Effects of sequence edits on a minibinder against a DUF2442 domain-containing protein

The target is a DUF2442 domain-containing protein from Chloroflexota.

Target sequence: MYMHHIIAINLLGGYSLEVEFSDGLRKVIDLTPYIGEGISAALLDEAYFRQVAIESGGGLAWPNGYDFCPNFLYSDVGSLALAV

Starting binder sequence: PSPLEQLEEAIKKVDEMVENGEPPVDIHKFMKNAIYEYSDLFEELGDKKVEEKFNEYTEVEGAGVDFADLEKVDLLIKLFKELFRAAIKKLRQ

Predicted starting complex, target first:
């Protein structure tokens, strides 16, 4: 039941970013499937999307409070593009 | 304060935030920060019930929380308390 912790992010354009976890894992994550409805609709504006930050829980958050659990991003579900 | 007292205080804080009508986003942020803070304790306990509740919480939290979805926020609160109560039960053994 380990809680992973993001320590760095690199915005790649569109709704994709590279994250580095505290254990040294680096992965590219495309967030497009997870945004666009409800409170996350604000993230469709790329200028707003770029306001992402690492929050104290080790995940990602935006100013309106929308966030991603770091364990979700660490899992295979969060890295759908890597199988190719 | 002891680990048991810390976990009890976290549950009490969530109950207080709900009673005071604090915004769901603030309640969610408190809960995730508390889970992060106590994750080492939960792992050290090595208890299957604690592990099941931890995984259940993170699965429901998943890919972002829409704080207008009050049913999801209420479910996360329920799972938070179940997780912390399972840990308290283990500590009392």
């Amino acid at each position: 039941m380990y809680m992973h912790h993001i320590i760095a992010i690199n915005l790649l354009g569109g709704y994709s970013l590279e994250v580095e976890f505290s254990d040294g894992l680096r992965k590219v994550i495309d967030l497009t499937p997870y945004i666009g409805e409800g409170i996350s609709a604000a993230l469709l504006d790329e200028a707003y999307f770029r306001q992402v930050a690492i929050e104290s829980g080790g995940g990602l958050a935006w100013p309106n409070g929308y966030d991603f659990c770091p364990n979700f991003l660490y899992s295979d579900v969060g890295s759908l593009a890597l199988a190719v | 304060p002891s680990p048991l007292e810390q976990l009890e205080e976290a549950i009490k804080k969530v109950d207080e935030m709900v009673e005071n009508g604090e915004p769901p986003v603030d309640i969610h942020k408190f809960m995730k920060n508390a889970i992060y803070e106590y994750s080492d304790l939960f792992e050290e306990l090595g208890d299957k019930k604690v592990e099941e509740k931890f995984n259940e919480y993170t699965e429901v939290e998943g890919a972002g929380v829409d704080f207008a979805d009050l049913e999801k926020v209420d479910l996360l609160i329920k799972l938070f308390k179940e997780l912390f109560r399972a840990a308290i039960k283990k500590l009392r053994q």

Nothing is measured in the laboratory here: all structures and effects are computational predictions.

The first candidate carries E61W, in binder helix 3, and predicted affinity rises sharply over the starting design. The glutamate touches target C69 but sits near the like charge of target D67. Tryptophan instead hydrogen-bonds to D67 and lies against the target from D67 through P70. Binder G62 also gains a backbone hydrogen bond with target C69, and binder F54 reaches target Y2. Relief of repulsion and broader packing probably both contribute. This candidate becomes the reference, on which further edits are made and judged.

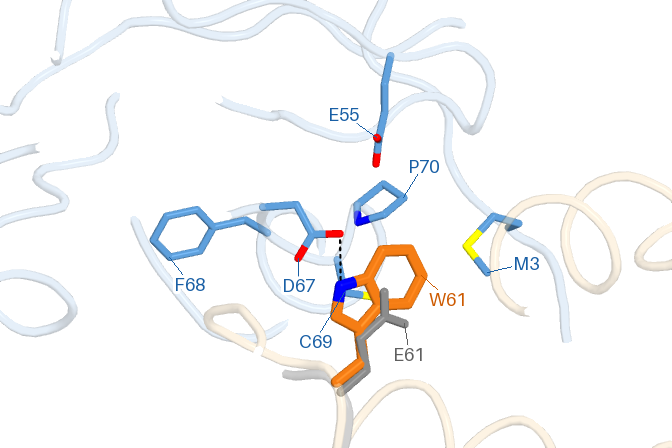
E61W with target M3, E55 and D67 through P70, showing the old side chain in gray, the new one in orange and target residues in blue. These views use one predicted model apiece and draw its polar contacts as dashes; the text counts only contacts that most of the models share.

D47S, in a binder loop, leaves predicted affinity about the same. The aspartate only grazes target M1 and serine makes no lasting contact, so there appears to be little to lose. The edit is not kept.

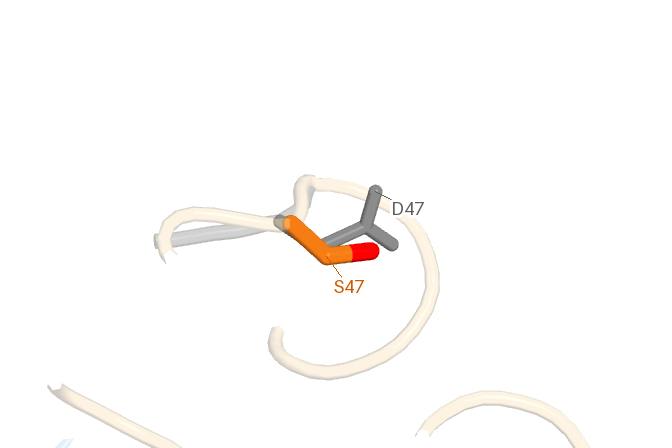
D47S, with no target residue near enough to draw.

With T58E and W61D together in helix 3, predicted affinity falls steeply, and the reference stands. In the reference, both positions rest on target C69, and W61 also covers its neighbours. The candidate cannot be placed reliably on the target, so its contacts are unknown. Losing the ring and adding negative charge near target D67 is a plausible cause, although the two edits are not separated.

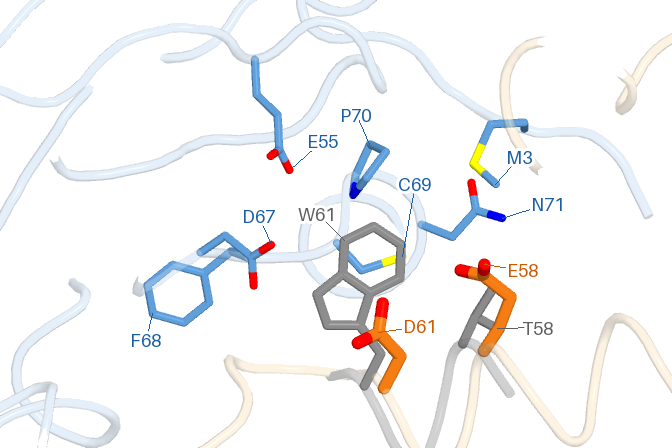
T58E and W61D with target M3, E55 and D67 through N71.

Pairing Y36H in helix 2 with the loop edit D66M makes predicted affinity fall. Histidine keeps the tyrosine's contact with target G57 but loses its hydrogen bond and packing with target H5. Methionine gives up the aspartate's contact with target I39. Nearby, binder A63 loses its hydrogen bond to target Y66, and binder F67 leaves target I39 and G65. Either edit could be responsible, and neither is retained.

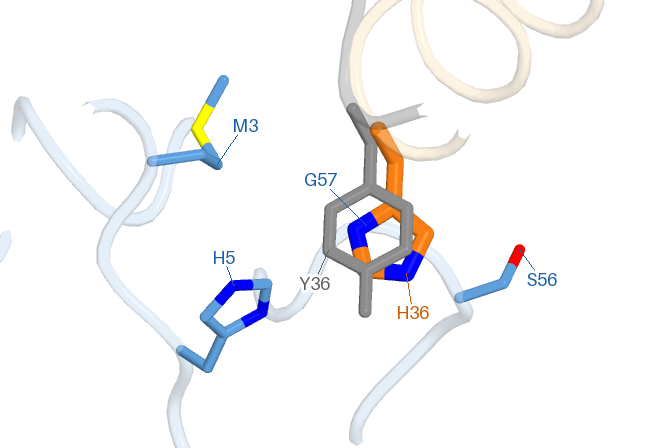
Y36H with target M3, H5, S56 and G57.

Predicted affinity holds steady under two loop edits, P1M and G62A. The binder's first residue has no stable target contact in either form. Alanine at 62 preserves the backbone hydrogen bond with target C69 and adds packing against target F72. A methyl group seems to fit there, but the pair brings no clear benefit and is set aside.

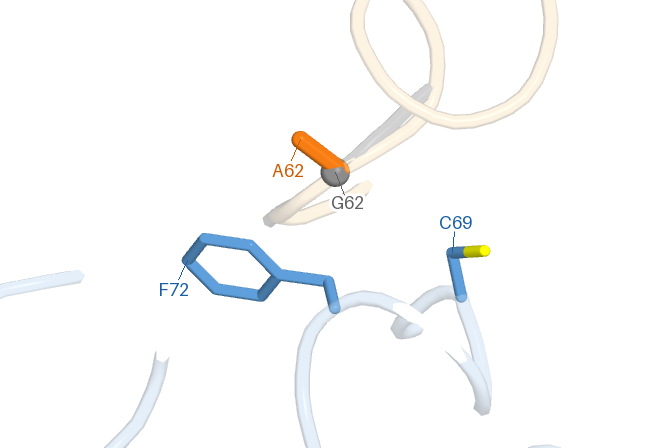
G62A with target C69 and F72.

T58V, in helix 3, produces no appreciable change in predicted affinity. Valine has the branched shape of threonine, with a methyl in place of the hydroxyl, and both lie against target C69. That similarity may be enough in this sequence. The reference keeps T58.

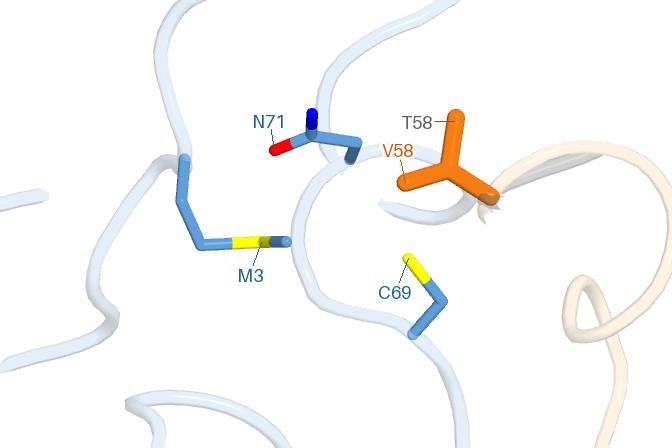
T58V with target M3, C69 and N71.

The next candidate combines K32D and N33E in helix 2, and its predicted affinity falls. Binder K32 forms salt bridges with target E55 and D67, whereas aspartate puts a negative charge near both. Glutamate at 33 keeps the hydrogen bond to target S56 and adds packing there. The charge reversal at 32 is therefore the likelier cause, though it is not tested alone. Both edits are dropped.

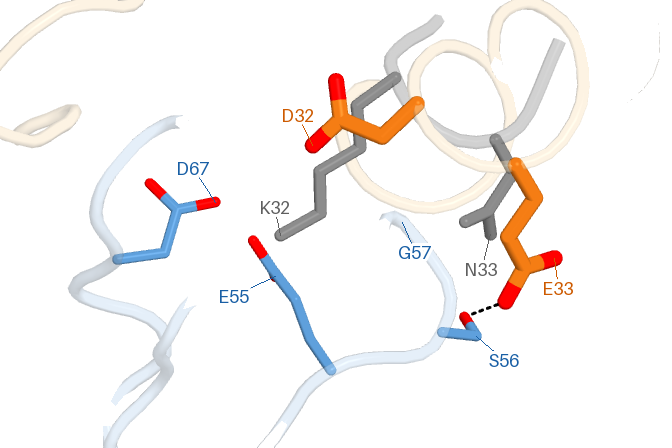
K32D and N33E with target E55, S56, G57 and D67.

After E43M, in helix 2, predicted affinity is essentially unchanged. The glutamate brushes target M1 and Y2, while methionine settles against Y2. This nonpolar contact may be worth little because chain ends are often mobile. The reference stays as it is.

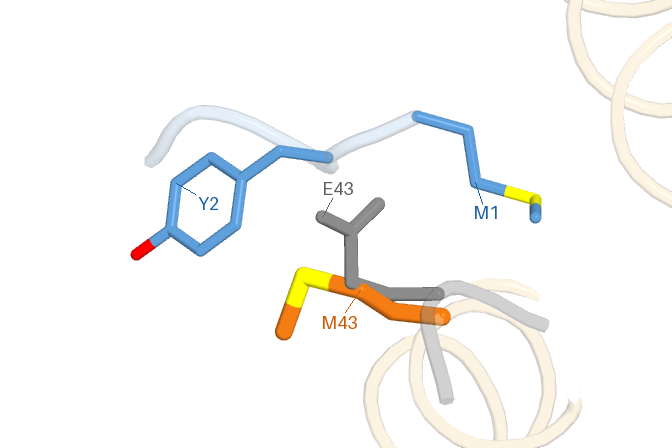
E43M with target M1 and Y2.

K32R in helix 2 and F67Y in a loop together leave predicted affinity level. Arginine reproduces the lysine's salt bridges with target E55 and D67, which suggests that positive charge matters more than the exact side chain. Tyrosine keeps the phenylalanine's packing against target I39 and G65 and adds a hydrogen bond to the G65 backbone, with no evident net gain. Neither edit is carried forward.

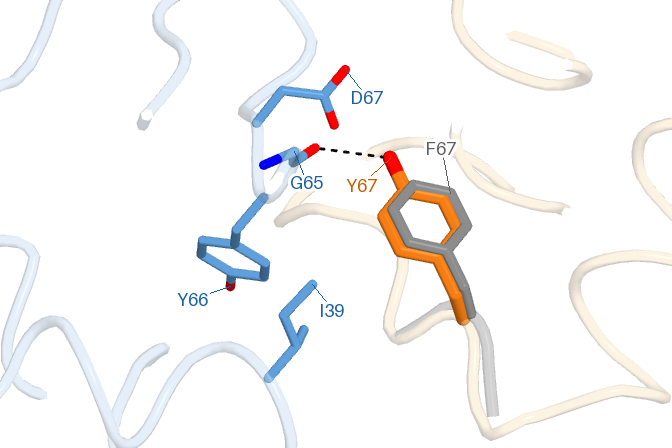
F67Y with target I39, G65, Y66 and D67.

When E59K in helix 3 is combined with R85E in helix 4, predicted affinity rises markedly. Neither position contacts the target steadily, before or after. Elsewhere, binder Y36 gains a hydrogen bond and packing with target E55, and binder F42 meets target Y2. Binder N33 loses its bond to target S56, and binder E51 and F54 leave target M1. The charge reversals may act indirectly, through electrostatics or helix positioning, but the contacts neither explain the size of the rise nor single out an edit. This candidate, which retains W61, is the new reference.

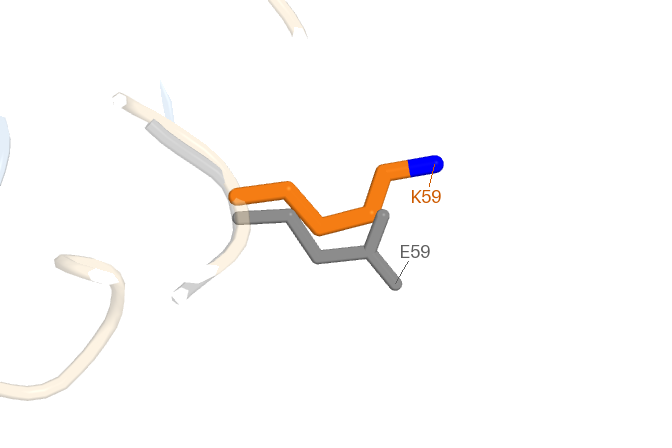
E59K, with no target residue within drawing range.

T58V is now made on the new reference, and predicted affinity falls sharply. Valine still touches target C69, as threonine does. However, packing is lost between binder Y36 and target E55, binder F42 and target Y2, and binder E43 and target M1, while binder F54 regains target M1. The same edit is neutral before E59K and R85E, so its cost appears to depend on the surrounding sequence, perhaps through how helix 2 sits on the target. T58 stays.

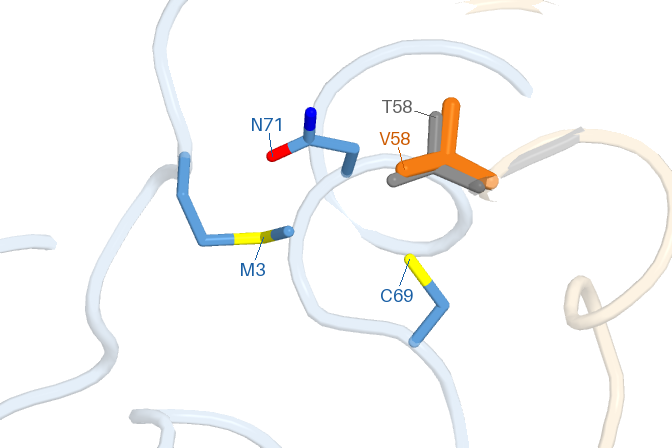
T58V beside target M3, C69 and N71.

Predicted affinity falls with D26E, in helix 2. Neither acidic side chain has a persistent target contact. Binder Y36 no longer packs against target E55, which hints at an indirect effect but does not establish one. The edit is discarded.

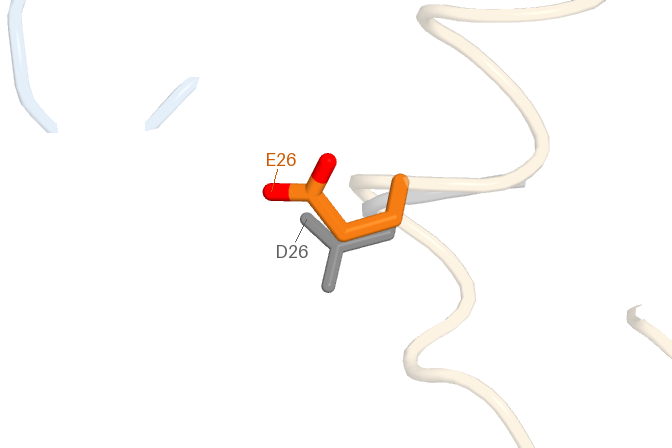
D26E, with no target residue close enough to show.

S39A, also in helix 2, has little effect on predicted affinity. Serine and alanine both skim target Y2 and M3, so the hydroxyl seems dispensable. Binder H28 gains packing against target D67 without a clear benefit, and the reference is unchanged.

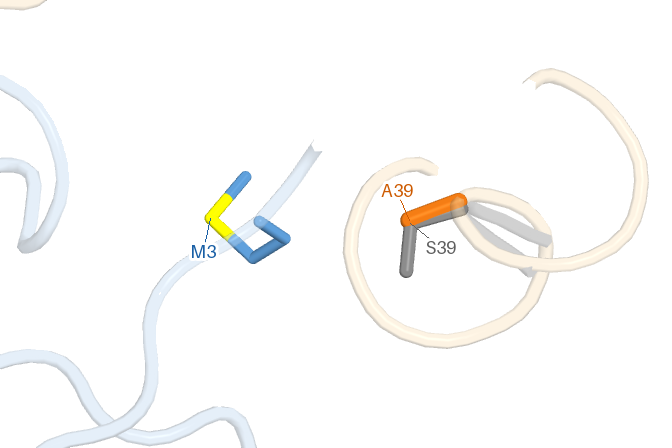
S39A with target M3.

The adjacent loop edits A63I and G64N bring a large fall in predicted affinity. Isoleucine keeps the alanine's packing with target Y34, F68 and F72, but its backbone bonds to target C69 instead of Y66. Asparagine packs and hydrogen-bonds with target Y66, losing the glycine's backbone bond with target D67. Binder G62 also loses its backbone bond with target C69, and binder D66 leaves target I39. The added bulk probably disturbs the backbone pairing, though each edit's share is unknown. Neither is kept.

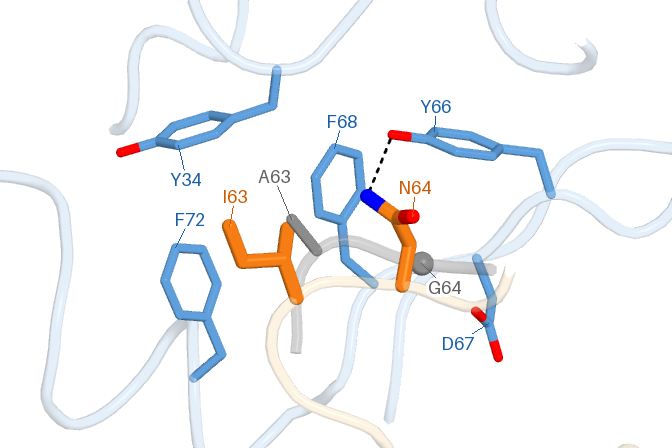
A63I and G64N with target Y34, Y66, D67, F68 and F72.

For W61L, in helix 3, predicted affinity falls a long way. Leucine reaches only target C69, giving up the hydrogen bond to target D67 and the packing with D67, F68 and P70. Binder Y36 also loses its packing with target E55. Since leucine is uncharged too, tryptophan appears to do more than remove repulsion, probably through its broad ring and hydrogen-bond donor. The reference retains W61.

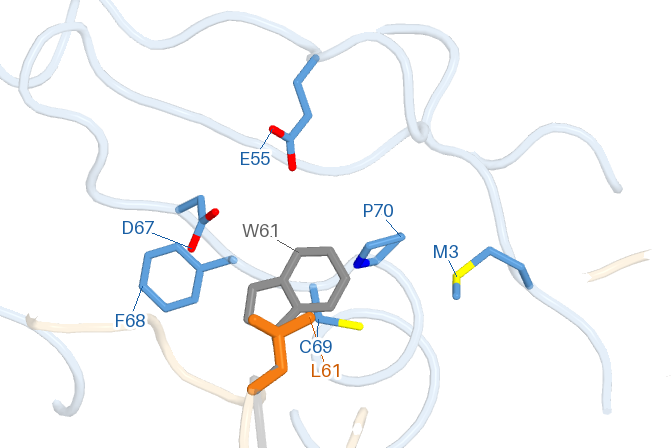
W61L with target M3, E55 and D67 through P70.

A candidate with both T58V and G62A shows a fall in predicted affinity. Both positions keep their contacts with target C69, and alanine again touches target F72. Binder Y36 leaves target E55 to hydrogen-bond with target H5, and binder D66 loses target I39. The fall is smaller than for T58V alone on this reference, so G62A may partly compensate. The pair is not adopted.

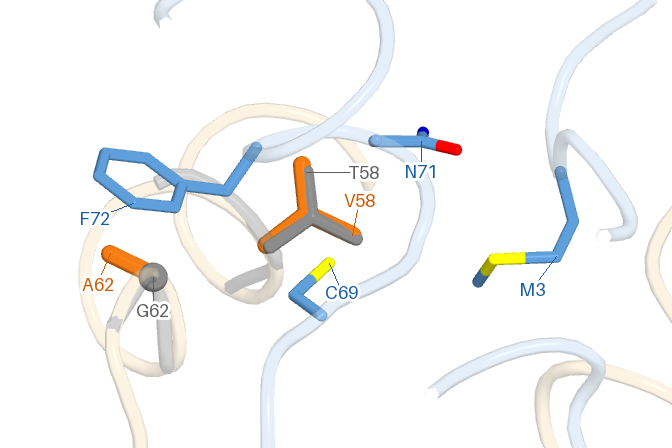
T58V and G62A with target M3, C69, N71 and F72.

With D15E in helix 1 and I77L in helix 4, predicted affinity falls. Neither position engages the target steadily in either form, so the contacts do not explain the result. The reference stands.

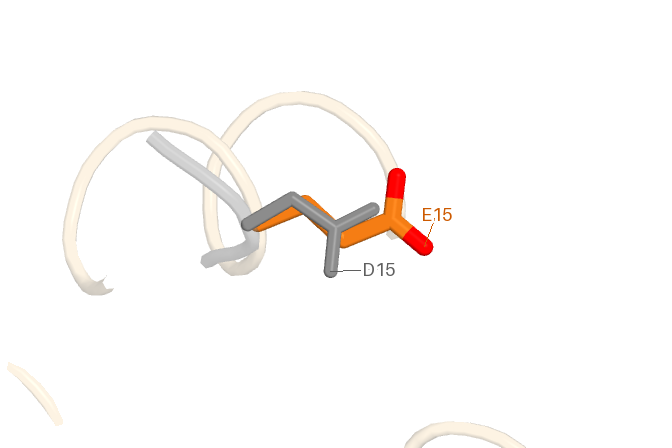
D15E, with no target residue near enough to appear.

L79I, in helix 4, leaves predicted affinity roughly where it is. Neither leucine nor isoleucine holds a contact with the target, and the binder appears to tolerate the altered branching. The edit is not taken up.

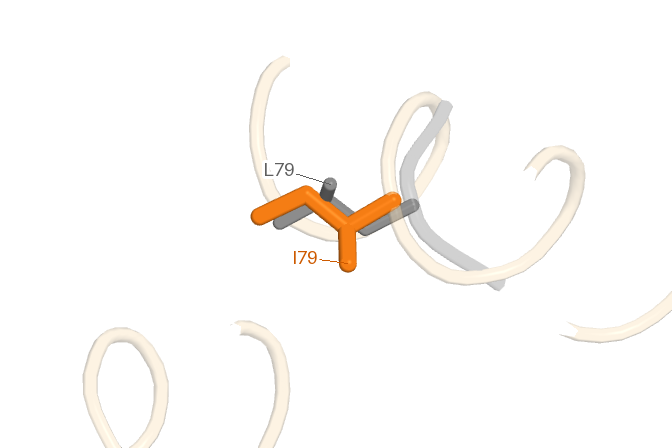
L79I, with no target residue close enough to draw.

The best design overall carries E59K, W61 in place of E61, and R85E. Its predicted affinity is far above that of the starting design, and its interface is modelled with confidence.

Final binder sequence: PSPLEQLEEAIKKVDEMVENGEPPVDIHKFMKNAIYEYSDLFEELGDKKVEEKFNEYTKVWGAGVDFADLEKVDLLIKLFKELFEAAIKKLRQ

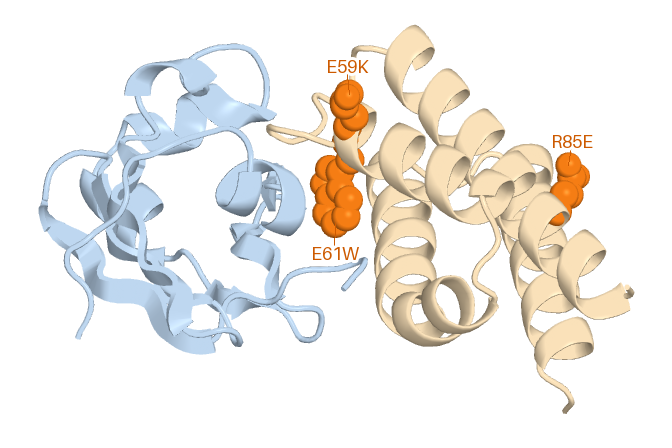
The final complex, with the target in pale blue, the binder in pale orange and the side chains changed by E59K, E61W and R85E as orange spheres.

Taken together, the predictions favor a binder built around target D67 through P70. At binder position 61 they favor tryptophan, which covers this stretch and donates a hydrogen bond to D67, over leucine or an acidic residue. The following loop appears to need small side chains: binder G62 and G64 pair with the backbone of target C69 and D67, while binder A63 fits against target Y34, F68 and F72. Alanine seems tolerated at 62, but enlarging 63 and 64 together is strongly disfavored. Target E55 and D67 are best met by lysine or arginine at binder position 32, and acidic side chains facing them are to be avoided.

Around this core, binder H28 bonds to target D67, binder Y36 engages target M3, E55, G57 and P70, and binder D66 and F67 cover target I39. The predictions favor keeping Y36 and D66, which are tested only jointly, and accept phenylalanine or tyrosine at 67. Binder F42, E43, E51 and F54 meet the target's N-terminal residues, where the edits tried at 39, 43 and 47 gain nothing. Finally, the predictions favor binder K59 with E85 and, in that setting, threonine over valine at 58. Conservative edits, even away from the interface, can lower predicted affinity, and one that is neutral in an earlier design may not remain so.